This site asks a binder to cover greasy, aromatic side chains while accommodating the arginines scattered among them, whose charges need water or a polar partner. The target is a DUF3574 domain-containing protein from an Acidobacteriota bacterium, possibly one domain of it, and the binder is a nanobody. All structures and binding effects here are computed, not measured, and may be mistaken.

Target: MLQPNSVKITMLFPLFANDRAPFPLETWKWWSRSIIAIGAYHEFFTRGEWEGQFEHHRCVTMILESDQQFEQVEAFLREAREKFGQQVMYLEAANVYFQLV

Starting nanobody: EVQLVESGGGLVQAGGSLRLSCAASGFTLGAPDSTWYRQAPGKEREWVAAITDDGATSYADSVKGRFTISRDNSKNTVYLQMNSLKPEDTAVYYCNVYIWVGPTDLREYWGQGTQVTVSS

Structure prediction before any mutation:
């Protein structure tokens, strides 16, 4: 049985503001530059349900290579909370086995 | 260079319908996030309907239930179906798109606009 050797994080970002308006260009420019400065990542779209309504998100996952990257993720999400006008931001962390073969 | 050309505007009686098209020309590697805006004389430009790369849609309260945004990726075209038109929908309608040309290179494009006039 494989033992975990890494931490995988998952972050969700809204596609539209709470008033349903699209976000401005500069928000997404900041978002992309901030994420790539932290590390390599995968991105995909998700649809979930919250309080009886569908919610759409950009989902970003990363395999963390250092505790410094996790600190960068936390600082990034604090700023993202403000830029996306959210009360909270979603962060999930899981222990995984990671290997490049 | 990507260029956007809006079409489908015109004069229509209240209660009527129009379908706007926004055709992209140039090289594009993905489905852009697209937003229709409108601007009536003497007013600020306002967003009307948006569709994301993933196909999620959003509508301003003033048009919800009457307008439908859609996209045909094979034609690089975004549509706005406008039903139950009202005189207050009279405006120049603009197509806006965001296109990722690299992981940190997001570009914005605007069309020149198409006039929609709804008579009572």

Numbering runs sequentially along each chain, not by an antibody scheme, and every swap is in the binder. At the start, its CDR2 and framework W47 cover the target's loop residues L15, F16 and R20 to P22, with CDR2 also reaching strand residues F45 and H56. CDR3 follows the target from F23 along a helical face bearing L25, W28, S32, R33 and I36. This design is the current lead until another surpasses it.

Trial 1 makes W100Y in CDR3, and predicted binding is greatly reduced. The tryptophan lies against the target's W28 and S32, whereas the variant cannot be placed reliably. The smaller ring may cover too little of the helix in this setting.

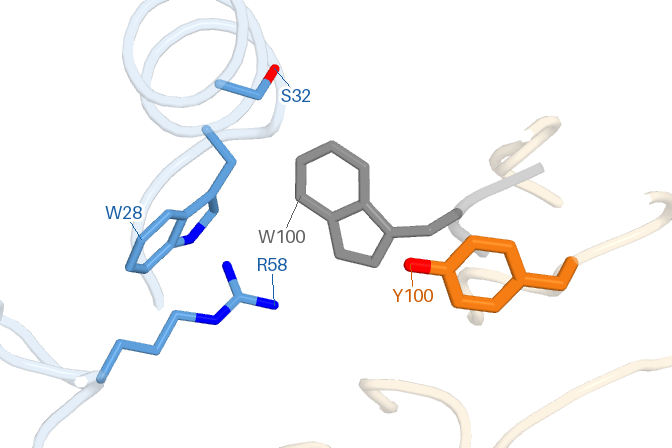
W100Y overlaid on the earlier pose near target W28, S32 and R58, with the old side chain gray, the new orange and the target blue. Here and below, any dashes link polar atoms that lie close in one sampled model; the description keeps to bonds found in a majority of the models.

Trial 2 combines D54G, S58R and Y98N, and is predicted to bind far worse. Binder D54 touches target F45, S58 hydrogen-bonds to the backbone of target R20, and Y98 to that of target F23 and L25. No dependable pose emerges, so the damage cannot be apportioned.

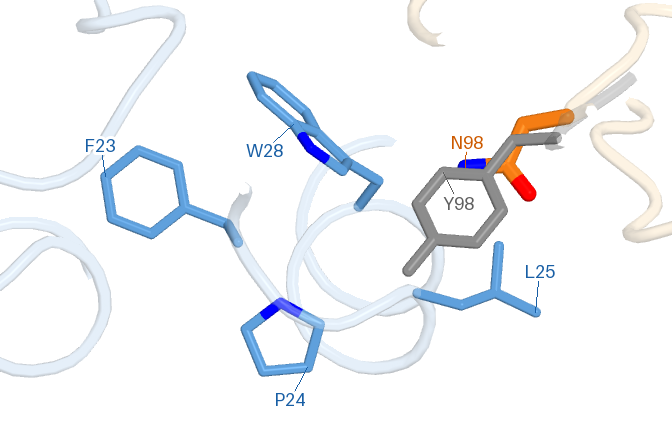
Y98N beside target F23, P24, L25 and W28.

In trial 3, D33F in CDR1 is predicted to impair binding severely. The aspartate has no consistent partner, and the new ring reaches target F16, but binder A50 loses target P22 and binder T104 loses target R33. Fitting the ring apparently unsettles the rest of the interface.

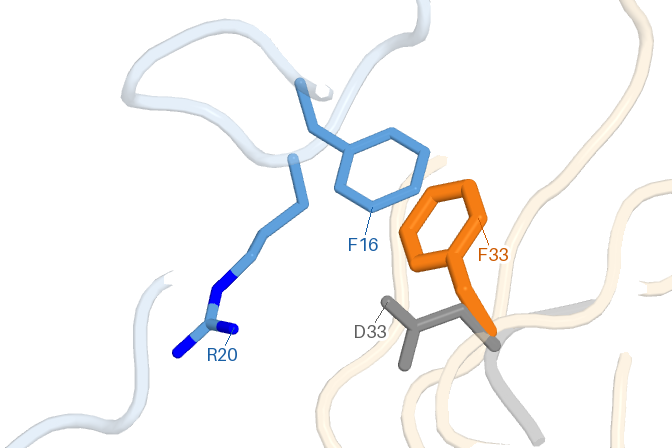
D33F near target F16 and R20, with the old binder overlaid on the new pose.

With P32L, R107E and E108D in trial 4, the modelled interface deteriorates sharply. Binder P32 has no regular contact, R107 grazes target L25 and E108 rests against it. The variant's placement is uncertain, though a shorter side chain at 108 could plausibly fall short of that leucine.

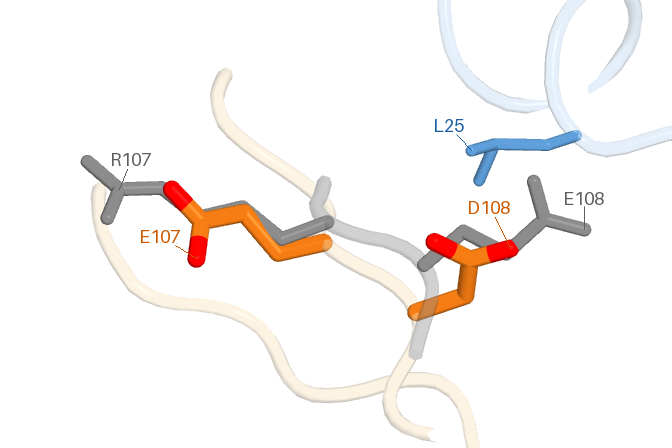
E108D and R107E beside target L25.

Trial 5 tests P32F alone, and predicted binding is again much reduced. The CDR1 proline has no lasting contact to lose, and the variant finds no convincing pose, so contacts do not explain the result.

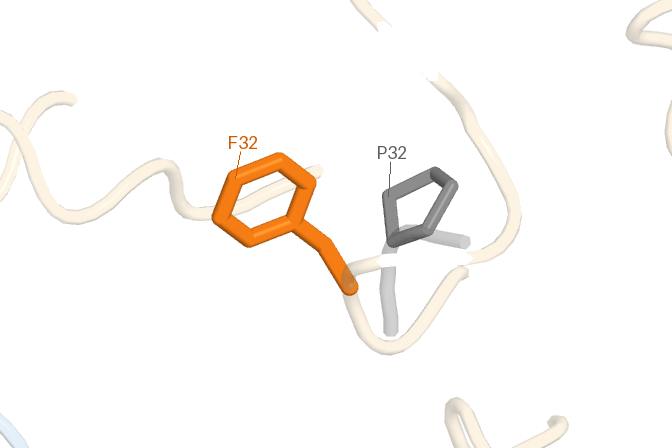
P32F overlaid on the earlier pose, with no target residue near enough to draw.

Trial 6 brings D53S, S58H and R107G, and is predicted to bind much worse. It shortens a CDR2 residue touching target F45, puts a ring where serine fits against target F16 and R20, and strips a CDR3 side chain. Without a trustworthy pose, any of these could be responsible.

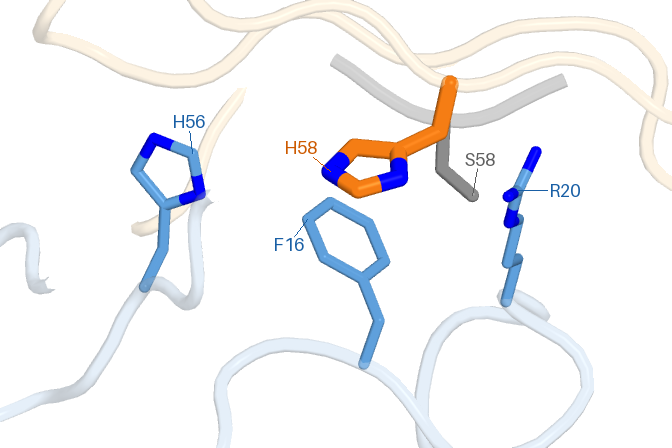
S58H among target F16, R20 and H56.

A50Y, Y98L and T104W, in trial 7, are predicted to impair binding heavily. Binder A50 sits against target F16 and P22, and T104 against target R33 and I36, where large rings may not fit. Leucine also lacks the hydroxyl of Y98. The resulting complex is too uncertain to inspect.

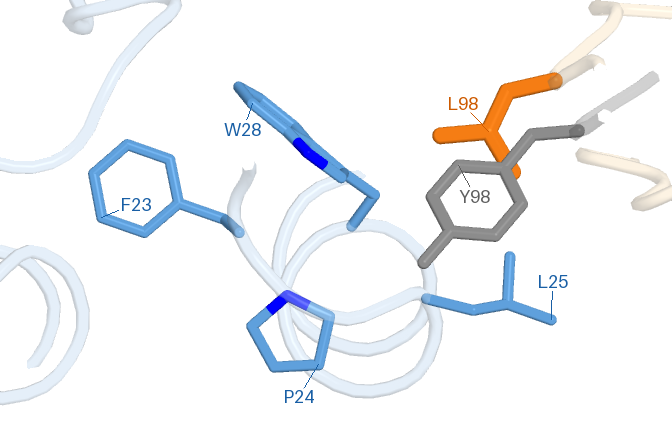
Y98L beside target F23, P24, L25 and W28.

Trial 8 makes L106R in CDR3, and predicted binding falls steeply. The leucine nestles against target L25 and W28, while the variant has no reliable placement. A charge probably suits this greasy patch poorly, especially near target K29.

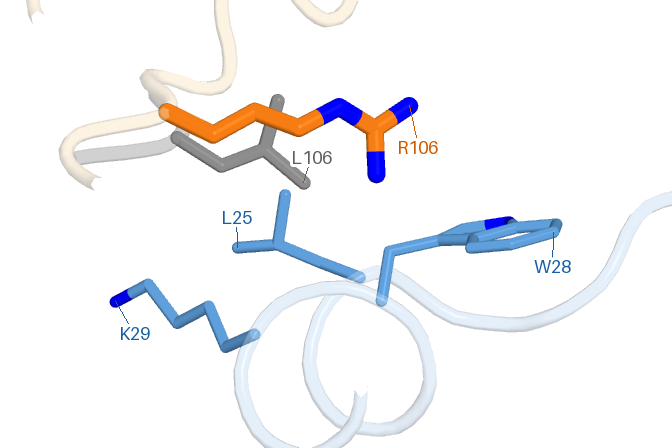
L106R overlaid on the earlier pose near target L25, W28 and K29.

Trial 9 introduces D53E, P103R and T104V, and the modelled interface improves. Binder E53 keeps the contact with target F45. Where proline only brushes the helix, R103 leans on target I36 and makes a backbone hydrogen bond to target S32, perhaps because it has the amide hydrogen that proline lacks. V104 offers target R33 and I36 a methyl in place of a hydroxyl. Although binder L106 loses target W28, the three swaps carry forward together as the current lead.

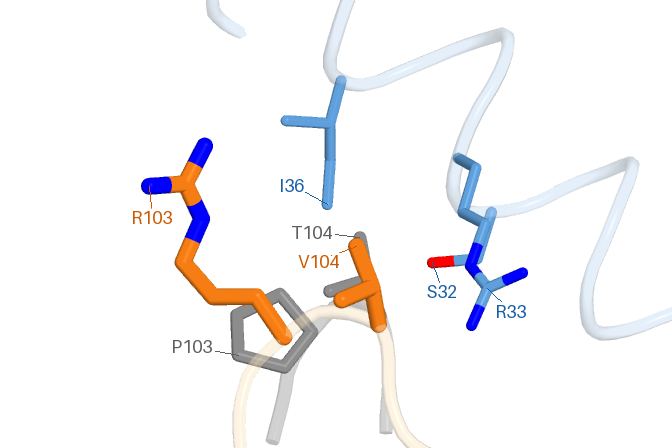
T104V and P103R beside target S32, R33 and I36.

Trial 10 repeats P32F on this background, and is predicted to bind worse. Like the proline, the ring finds no steady partner, although binder L106 regains target W28. Exposing a hydrophobic ring and giving up proline's rigidity may be the cost.

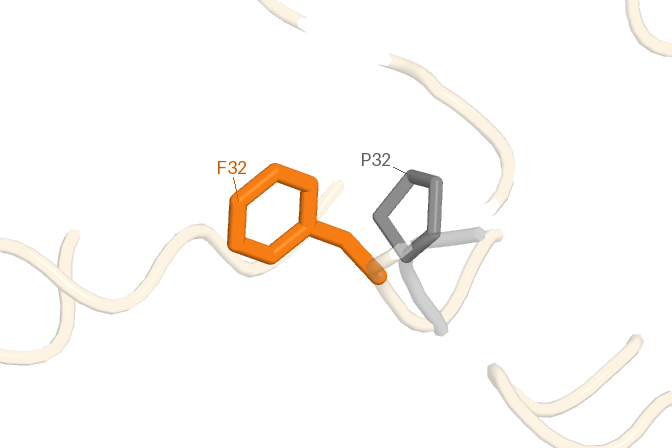
P32F, with no target residue close enough to show.

In trial 11, P32F, D33F and T52N go in together, and predicted binding is improved. Binder F32 now meets target W28 and R58. F33 trades the salt bridge that D33 has by now formed with target R58 for contact with target L15, F16 and W28. In CDR2, N52 keeps target L15, but both it and A50 lose target F16. Each phenylalanine fares badly alone, so the rings may need each other, N52 or, for F33, the trial 9 swaps. This becomes the current lead.

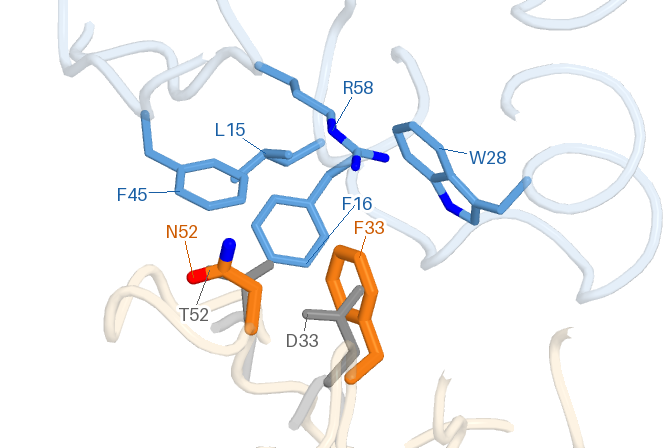
D33F and T52N with target L15, F16, W28, F45 and R58.

Trial 12, T57I in CDR2, leaves predicted binding essentially unchanged. Either side chain merely skims target F16, so the added hydrophobicity probably has little to cover, though binder A56 gains contact with that ring. The swap is not kept.

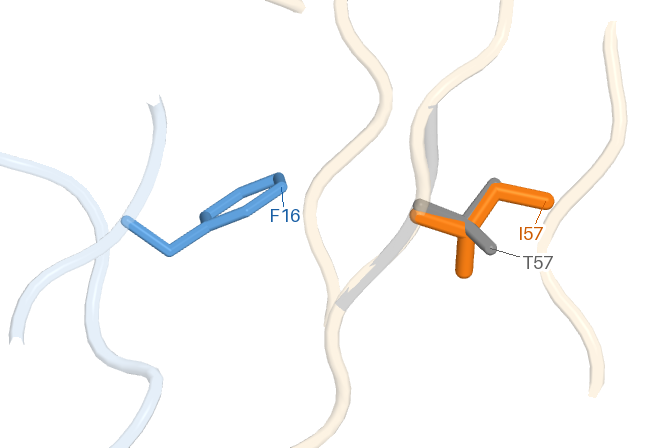
T57I near target F16.

Trial 13 makes E53M, A56L and Y98L, and the modelled interface deteriorates badly. Binder M53 still touches target F45, and L56 adds target F16 to its contact with H56. But L98 retains only target L25, losing P24 and the hydrogen bonds to the backbone. Binder N52, W100 and V104 also shed contacts, while L106 gains target W28. The missing tyrosine is a likely cause, though it is not isolated.

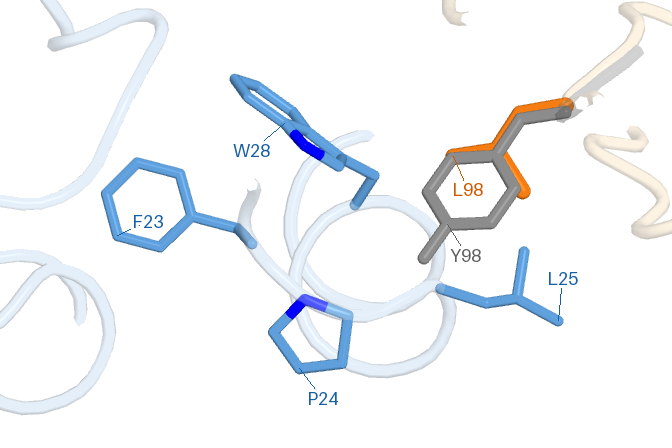
Y98L against target F23, P24, L25 and W28.

A50L, S58R and E108Q make up trial 14, which is predicted to bind far worse and yields no credible pose. Larger side chains replace the binder's alanine at target P22 and serine at target F16 and R20, while the residue beside target L25 loses its charge. Crowding, or repulsion between the new arginine and target R20, could be at fault.

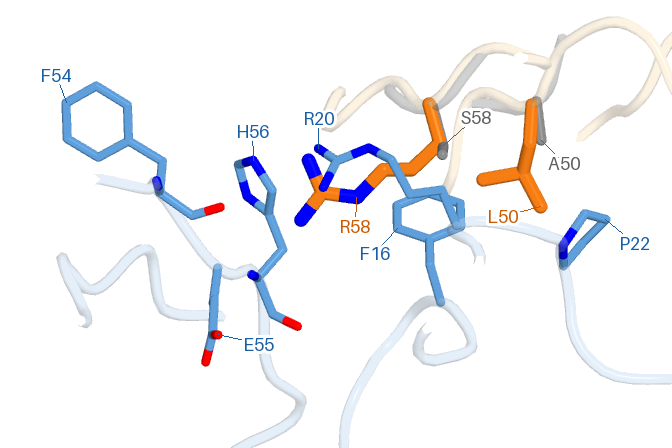
S58R and A50L overlaid on the earlier pose near target F16, R20, P22 and H56.

Trial 15 tries F32Y, A50V and T57I, and predicted binding is reduced. Binder Y32 adds a hydrogen bond to target R58, V50 reaches target F16 as well as P22, and I57 stays peripheral. Binder A56 and L106 gain contacts too, but N52 loses target L15 and W100 loses target W28. An extra hydrogen bond evidently does not guarantee a better overall fit.

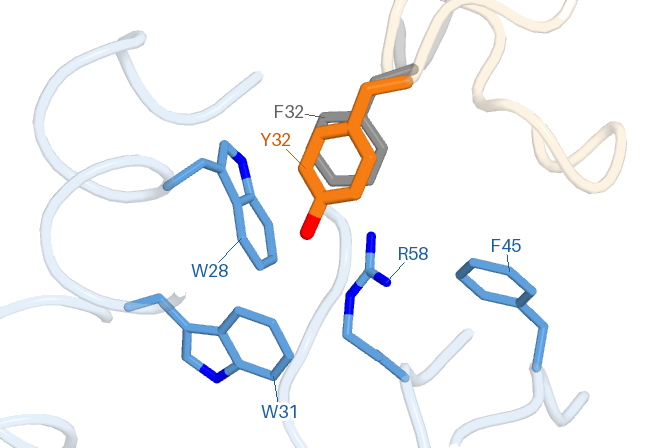
F32Y among target W28, W31, F45 and R58.

Trial 16 returns to W100Y, and this is predicted to improve binding. The tryptophan touches target W28 and S32, while the tyrosine lies against target S32 and R58 and hydrogen-bonds to both. Binder F32 gains target F45 and L106 regains target W28, though R103 loses its backbone bond. The contrast with trial 1 suggests that, with the CDR1 rings now covering target W28, position 100 is free to serve polar partners. The variant becomes the current lead.

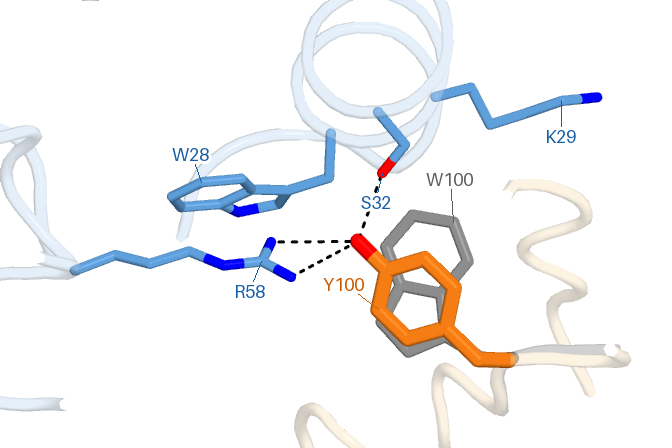
W100Y beside target W28, K29, S32 and R58.

With A50V, D54E and R103A in trial 17, predicted binding is about the same. Binder V50 and A56 pick up target F16, and E54 keeps target F45. A103 only grazes target I36, and Y98 loses its bond to target F23. Gains and losses may cancel, and the current lead stays.

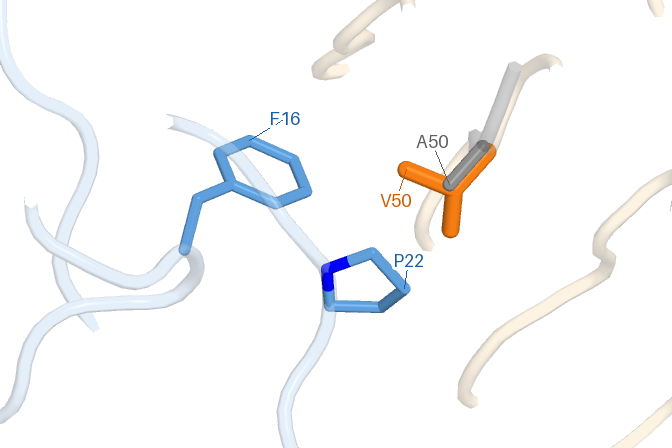
A50V beside target F16 and P22.

Trial 18 combines Y100L, R107F and E108F, and is predicted to impair binding greatly. Leucine cannot make the tyrosine's hydrogen bonds to target S32 and R58, and two rings replace charged residues near target L25. No secure pose remains to separate these effects.

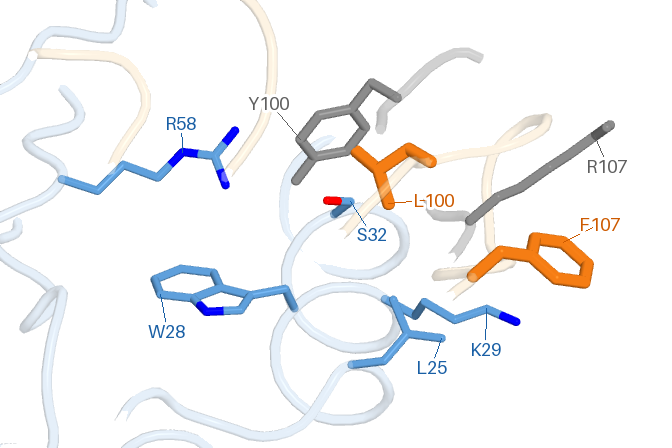
Y100L and R107F overlaid on the earlier pose near target L25, W28, K29, S32 and R58.

The best design overall comes from trial 16 and carries P32F, D33F, T52N, D53E, W100Y, P103R and T104V. Its interface is modelled with confidence, and it is predicted to bind far better than the starting nanobody.

Final nanobody: EVQLVESGGGLVQAGGSLRLSCAASGFTLGAFFSTWYRQAPGKEREWVAAINEDGATSYADSVKGRFTISRDNSKNTVYLQMNSLKPEDTAVYYCNVYIYVGRVDLREYWGQGTQVTVSS

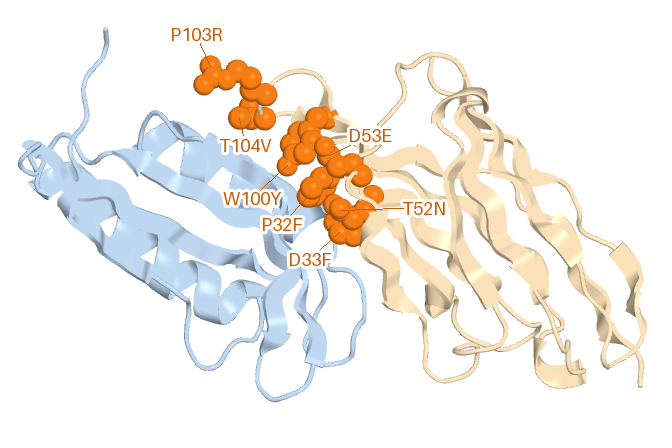
The final complex, with the target pale blue, the binder pale orange and the changed side chains as orange spheres.

For this target, the predictions favor aromatic cover with a few well-placed hydroxyls. Phenylalanines at binder positions 32 and 33, introduced with N52, span the target's L15, F16, W28, F45 and R58. In that setting, tyrosine at 100 is preferred, bonding to target S32 and R58. Binder Y98 holds the backbone of target F23 and L25, and L106 supplies hydrophobic contact with target L25 and W28. Valine at 104 suits target I36, while the arginine side chain at 103 seems dispensable. On the other flank, binder W47 covers target R20 to P22, small residues at 50 and 58 fit against that loop, and acidic residues at 53 and 54 touch target F45.

The predictions argue against arginine at binder position 106 and against adding either CDR1 ring alone. They also disfavor bulk at 58, anything larger than valine at 50, and loss of Y98, although those swaps are only tested in combinations. Above all, a side chain's modelled value depends on its neighbors, so a swap that fails on one background can deserve another trial once they change.